Engineer: A lone tryptophan stands out in this site on a NUDIX domain-containing protein from Macrococcus.

The target is: MIWNGVSAIVIKNSKLLIVKSKSENKWSIPTGGIEAGESKEEALVREVHEETGYKVNIIRHVKQMKKKVKEYDVTVDYFYCNIIGGQLEIIDPDNEIAQVKWIEKDEYNKLNWLYPEDKEMIFNYL

The starting antibody Fv is: VH: QVQLVQSGAEVKKPGASVKVSCKAFGYRFTSKLLHWVRQAPGQGLEWVGWINPKSGITRYAQKFQGRVTMTRDTSISTAYMELSRLRSDDTAVYYCARSLSHFINAFASWGQGTMVTVSS VL: DIQMTQSPSSVSASVGDRVTIACQASQYVDIWLNWYQQRPGKAPQLLIYKTSDLLSGVPSRFSGSGSGTDFTLTINSLQPEDFATYYCQQDLSLPLTFGGGTKLEIK

Predicted structure:
Amino acid sequence: MIWNGVSAIVIKNSKLLIVKSKSENKWSIPTGGIEAGESKEEALVREVHEETGYKVNIIRHVKQMKKKVKEYDVTVDYFYCNIIGGQLEIIDPDNEIAQVKWIEKDEYNKLNWLYPEDKEMIFNYL
Amino acid sequence: QVQLVQSGAEVKKPGASVKVSCKAFGYRFTSKLLHWVRQAPGQGLEWVGWINPKSGITRYAQKFQGRVTMTRDTSISTAYMELSRLRSDDTAVYYCARSLSHFINAFASWGQGTMVTVSS
Amino acid sequence: DIQMTQSPSSVSASVGDRVTIACQASQYVDIWLNWYQQRPGKAPQLLIYKTSDLLSGVPSRFSGSGSGTDFTLTINSLQPEDFATYYCQQDLSLPLTFGGGTKLEIK
């Protein structure tokens, strides 16, 4: 089976935008699946807004990661983004986000990450 | 908060069909797989199948293939399981359950269960 | 199909005891092993997923360990509310399959 997703690296004032899942109680950068009829870019902007309340502009595509998770062929596209509007607000129609936070470099390695395989790559932006 | 509310208990004769409903509240109905699990009186848990509410794609356990049909109506956030050609050993509580995530089929949310009794 | 075998089928214990419940898969399931608690007349409740990850709100006295085919649920310092039936479940492949259950009874 195929699953396609997007993840947003959002930096402001040397801080990274992160979200905490309600059920797993772990942190990630804003991330989610591409819906039918969406481009990757549309999905990214939608996911950041739904999870954090912020509106973003995509600066560039950073990386595509491919992996297998059980029977799924997973592809995730990572984008580096700027804030262009909005304010911190969990809209979260899926009811999955417990907290939204801006973190500094010093805090990064103290957190429990949902996707540890991403840690080193994302850290390079701090 | 996430809630799954099922239709009420059913009593059926052998050879009949039953259709159980499961209405979802508190999340985007199309964002997660919905599973059906049954439990015969005094017995363990048995997976029946899942439906993807977005696509309508289903997967069934082989023992139910040809007798079970899972559907949904996204306009009312409701999933259905229909089991045909009922036998006495189909007597069980039928649960709908939501997976934790797209890739993790751990069931963090369960309906209250629907007792289906098949007796002559 | 992957068969899940739990042992023991029942256990008697006292409040404050430490209890372990074993679960064995007939085939490799990596870390894809979940644990549920079921009280009489209630739906199952998820405790642990991916072998060792506690669901939010589950008390820390519950822990899970193992990998591959052999898994353990541990309950440290039993409380009165922990007397229930416990099920393991593999979620690596379809059909999803459950262990036969372990009934934890008050001594």

Analyst: Every structure and binding outcome here comes from computation rather than measurement. Numbering is sequential along each chain. Antibody residues carry VH or VL; the others are the target's.

Engineer: Is a candidate with VH G to T at position 26, K to R at 32 and N to Q at 105, plus VL Y to R at 49, a gain-of-binding variant?

Analyst: No, it loses predicted binding. Originally, VH G26 hydrogen-bonds to N95, VH K32 pairs with E96, VH N105 grazes K70, and VL Y49 packs against and hydrogen-bonds to E24. The candidate has no reliable pose, leaving the cause open.

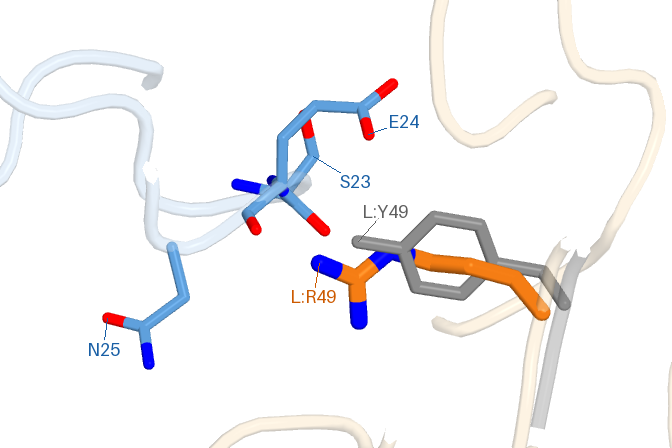
VL Y to R at position 49 near S23, E24 and N25, with the old side chain gray, the new orange and target residues blue. Each close-up shows one of several predicted models, with close polar atoms joined by dashes; the text follows the consensus of the predictions, so the two can differ.

Engineer: Sort VH H to F at position 102 with N to D at 105: stronger binder, weaker binder, or no change.

Analyst: Essentially no predicted change. In CDR-H3, phenylalanine lies against W3 and Y72 as histidine does, and aspartate still only grazes K70. VL Y49 loses its hydrogen bond to E24. The starting design stays.

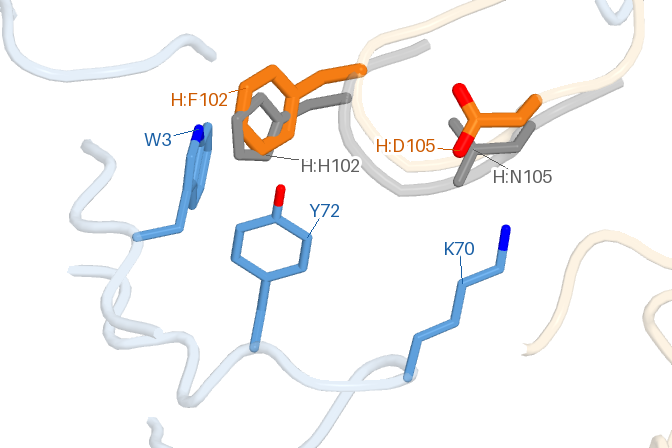
VH H to F at position 102 and N to D at 105, with W3, K70 and Y72.

Engineer: In which direction does VH R to K at position 28, with VL D to E at 91, push binding?

Analyst: Sharply downward in the prediction, with no trustworthy pose. VH R28 forms salt bridges with E35, E50 and D94, and VL D91 with K70. Both substitutions preserve charge, so reach and shape probably matter at one or both positions.

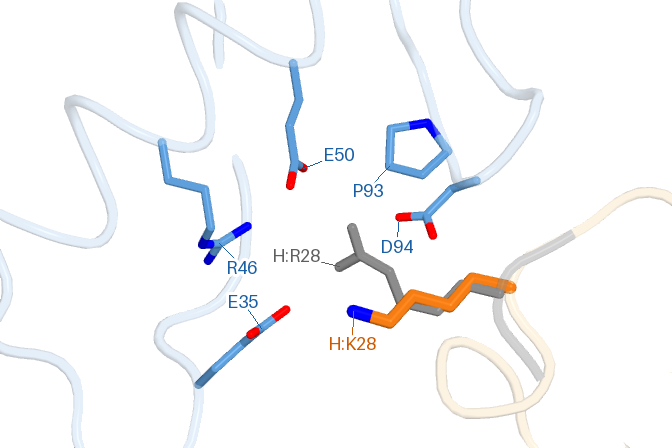
VH R to K at position 28, overlaid on the earlier pose, with E35, R46, E50, P93 and D94.

Engineer: Describe the change in predicted affinity from VH L to F at position 33 and S to T at 101.

Analyst: Predicted affinity rises, making this the best design so far. VH T101 packs against E24, where serine has no steady contact, and the VH L100 backbone gains a hydrogen bond to S23. VH 33 still only brushes Y72. Threonine's extra methyl may help, though neither substitution is isolated.

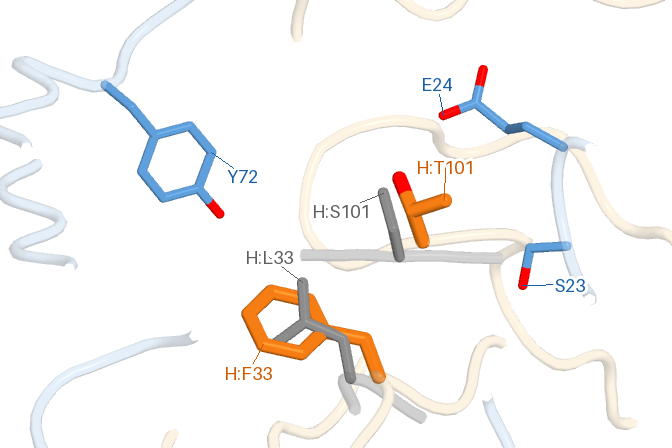
VH S to T at position 101 and L to F at 33, with S23, E24 and Y72.

Engineer: Does VH I to L at position 104, with VL D to S at 91, count as a gain?

Analyst: No, predicted binding drops steeply, and the pose is uncertain. VH I104 only skims E24 and K70, so the likelier cause is that serine cannot replace the salt bridge from VL D91 to K70.

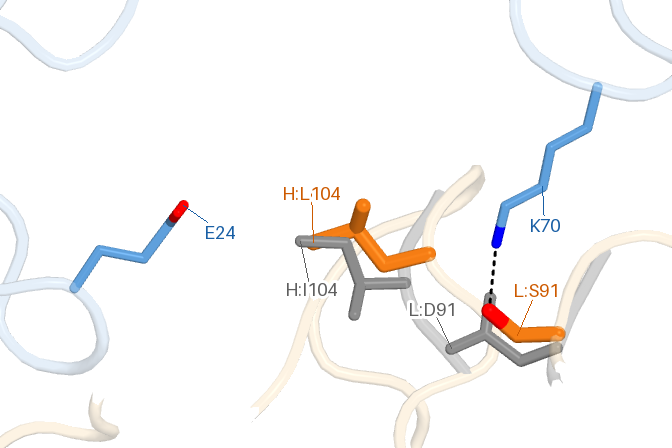
VL D to S at position 91 and VH I to L at 104, with E24 and K70.

Engineer: Is VH G to Y at position 26, with N to D at 105, stronger, weaker or unchanged?

Analyst: Stronger by prediction, and both carry forward. Their own contacts stay the same, but VH I104 gains packing against M1 and backbone hydrogen bonds to K70 and Y72. Meanwhile VH L100 releases S23 and VH H102 releases Y72. CDR-H3 may be settling differently.

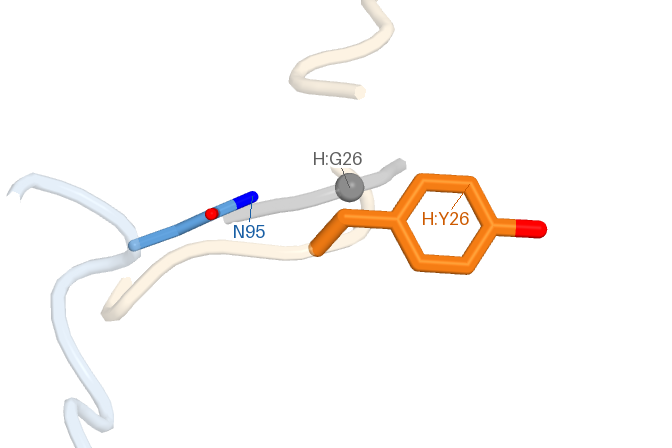
VH G to Y at position 26, with N95.

Engineer: Which way does binding move with VH F to L at position 33 and D to G at 105, plus VL D to S at 30 and L to D at 92?

Analyst: Far downward, as modelled. VL 92 stops packing against K70, and VH I104 loses its new contacts, though some earlier CDR-H3 contacts return. Leucine may suit the lysine's hydrocarbon stem better than aspartate, but four substitutions blur the cause.

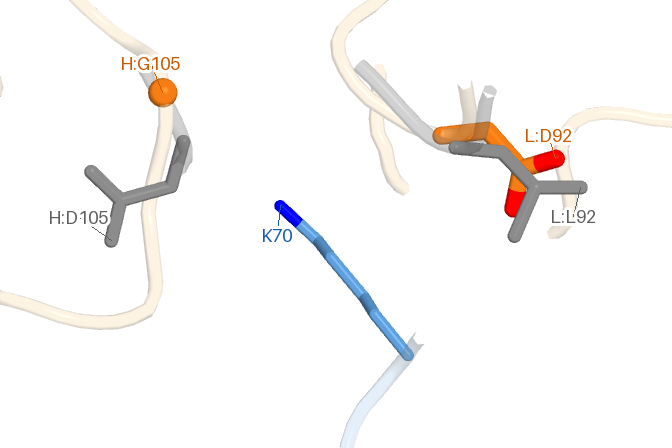
VL L to D at position 92 and VH D to G at 105, with K70.

Engineer: What happens to predicted affinity with VH K to L at position 32, K to Y at 54 and H to V at 102, plus VL L to T at 94?

Analyst: Predicted affinity rises, and all four join the best design so far. VH Y54 reaches A36, VH V102 keeps W3 and adds a backbone hydrogen bond to Y72, and VL T94 grazes E71. VH S31 bonds to D94, while VH L100 and VH T101 pack against S23 and E24. Together these apparently outweigh losing the VH K32 salt bridge to E96 and the VH I104 contacts.

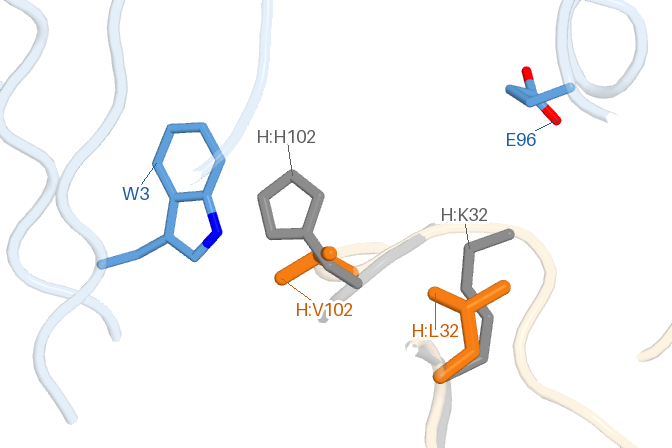
VH H to V at position 102 and K to L at 32, with W3 and E96.

Engineer: Should VH Y to G at position 26, S to D at 99, F to P at 103 and D to G at 105 be considered a gain?

Analyst: No, the predicted loss is large. VH F103 spans W3, V69, Y72 and V74, whereas proline reaches only V69 and Y72. Glycine also removes the salt bridge that VH D105 now makes with K70. Both losses plausibly contribute, despite VH R98 newly pairing with E96.

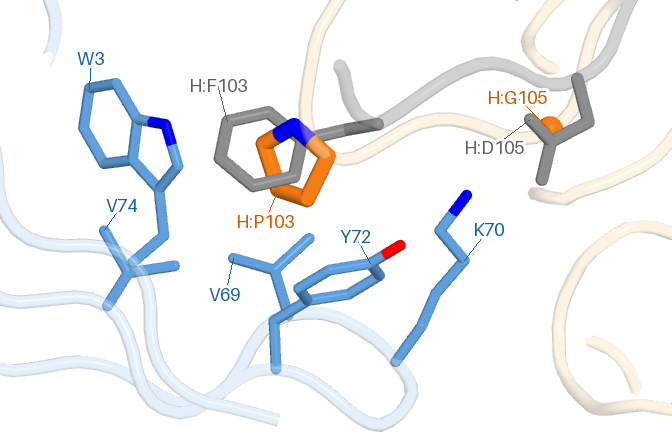
VH F to P at position 103 and D to G at 105, with W3, V69, K70, Y72 and V74.

Engineer: Classify VH V to I at position 102 with F to W at 103: stronger, weaker or unchanged.

Analyst: A weaker predicted binder. Tryptophan covers the same hydrophobic patch, and isoleucine keeps W3 but loses the backbone bond to Y72. The added bulk may shift the loop.

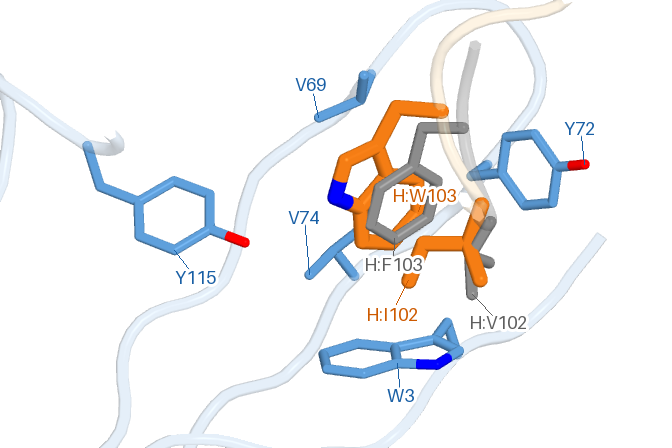
VH F to W at position 103 and V to I at 102, with W3, V69, Y72 and V74.

Engineer: Where does VH L to F at position 100, with VL Y to K at 49, push binding?

Analyst: Steeply downward in the prediction. VH F100 adds packing against E24 and VL K49 pairs with it, but VL K50 loses its own E24 salt bridge and VH T101 its packing. The backbone bond to K70 passes from VH F103 to VH I104. New contacts seem to displace existing ones.

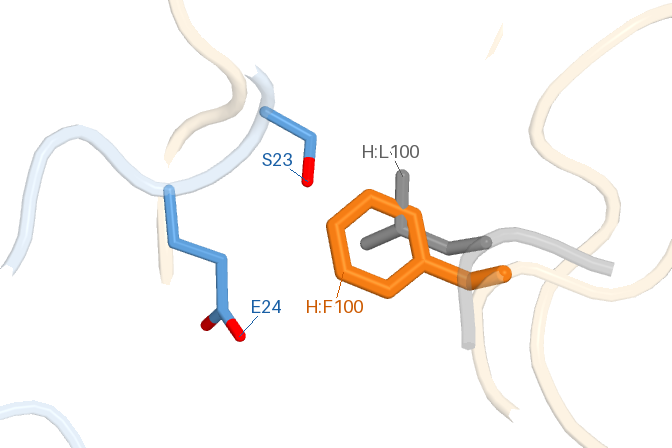
VH L to F at position 100, with S23 and E24.

Engineer: How does predicted affinity respond to VH Y to G at position 26 with VL D to Y at 91?

Analyst: Predicted affinity falls greatly, and no dependable pose emerges. A bulky neutral ring replaces the carboxylate paired with K70, a plausible cause, although the VH substitution may contribute.

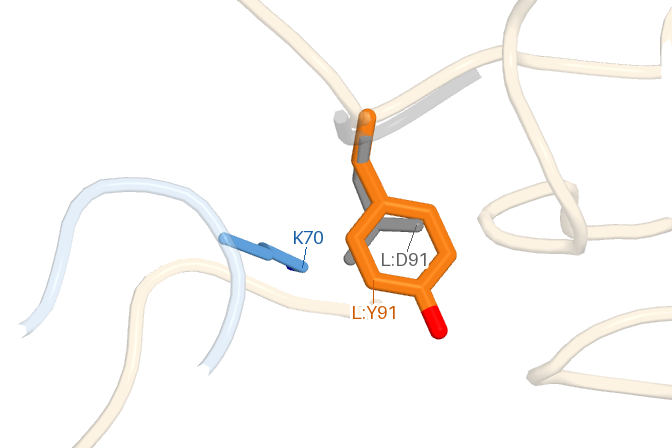
VL D to Y at position 91, overlaid on the earlier pose, with K70.

Engineer: Is there a gain from VH Y to G at position 26, I to E at 57 and V to P at 102, plus VL L to A at 55?

Analyst: No, it loses much predicted binding. VH P102 only brushes W3 and drops the backbone bond to Y72, perhaps because proline constrains the loop and lacks an amide hydrogen. VL A55 loses a faint S23 contact, VH E57 makes no steady contact, and VH G26 still bonds to N95.

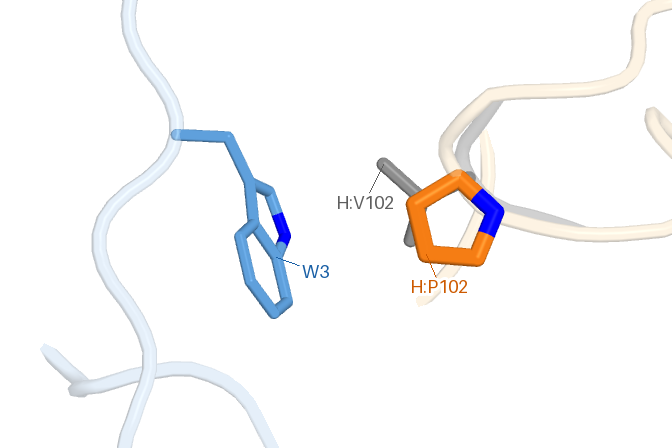
VH V to P at position 102, with W3.

Engineer: Sort VH Y to G at position 26, L to R at 100 and V to R at 102, plus VL L to N at 92: stronger, weaker or unchanged.

Analyst: Far weaker, as computed. VH R100 bonds to S23 and pairs with E24, and VH I104 regains contacts. However, VH R102 loses the Y72 bond, VH T101 leaves E24, and VH F103 releases V69 and K70. The long charged side chains may unseat the loop.

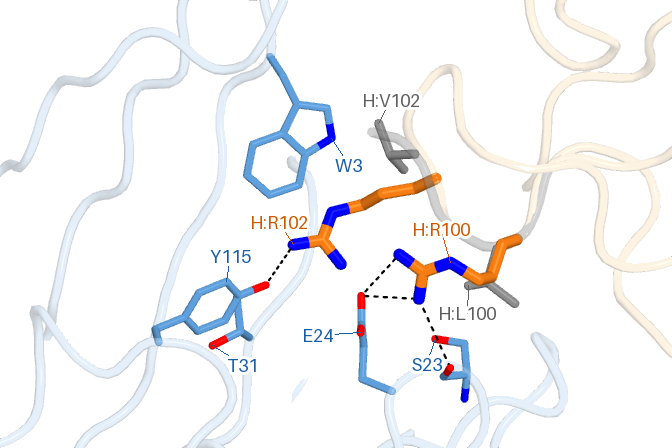
VH V to R at position 102 and L to R at 100, with W3, S23 and E24.

Engineer: In which direction do VH Y to W at position 26 and L to F at 100 push binding?

Analyst: Nowhere much; predicted binding stays put, and neither is kept. VH W26 retains the backbone bond to N95, while VH F100 keeps the S23 packing and adds a backbone bond there. Phenylalanine seems tolerated, which casts suspicion on VL K49 in their earlier pairing.

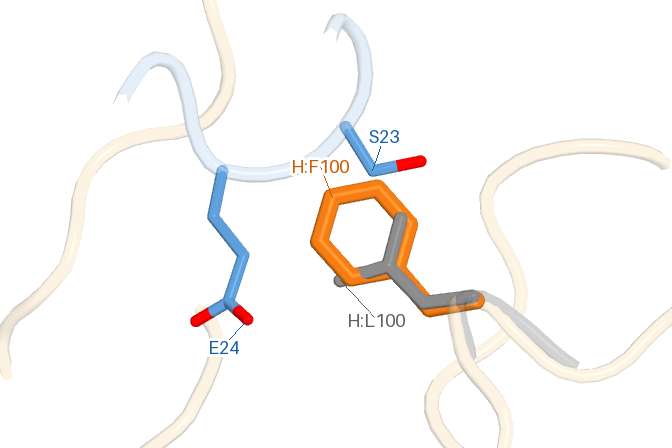
VH L to F at position 100, with S23 and E24.

Engineer: Which design is best overall?

Analyst: The one carrying Y26, L32, F33, Y54, T101, V102 and D105 in VH, and T94 in VL. It has a confidently modelled interface and far better predicted binding than the start.

Its sequence is: VH: QVQLVQSGAEVKKPGASVKVSCKAFYYRFTSLFLHWVRQAPGQGLEWVGWINPYSGITRYAQKFQGRVTMTRDTSISTAYMELSRLRSDDTAVYYCARSLTVFIDAFASWGQGTMVTVSS VL: DIQMTQSPSSVSASVGDRVTIACQASQYVDIWLNWYQQRPGKAPQLLIYKTSDLLSGVPSRFSGSGSGTDFTLTINSLQPEDFATYYCQQDLSTPLTFGGGTKLEIK

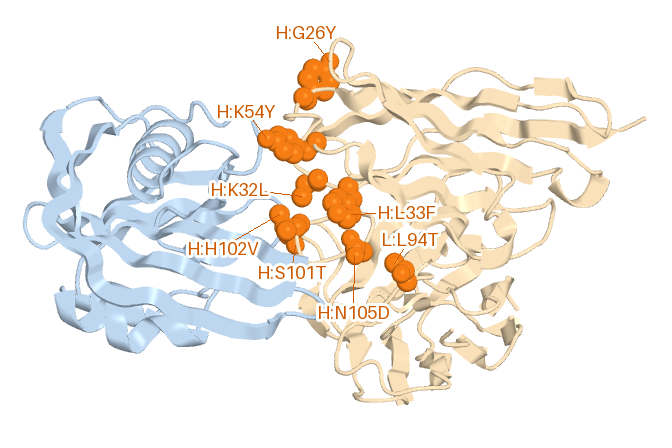
The final complex, with the target pale blue, the binder pale orange and side chains differing from the start as orange spheres.

Engineer: What does this target want from a binder?

Analyst: The predictions favor phenylalanine at VH 103 across W3, V69, Y72 and V74, beside a compact valine at VH 102. They favor arginine at VH 28 among E35, E50 and D94, and aspartates at VL 91 and VH 105 around K70. E24 suits VH T101, VL Y49 and VL K50. An aromatic at VH 26 also appears preferred, though its backbone contact does not explain why.

Because substitutions come in groups, these preferences are inferences. The predictions argue against replacing VH R28 or VL D91, even conservatively, putting a positive charge at VL 49, or bringing proline, arginine or extra bulk to the hydrophobic tip of CDR-H3.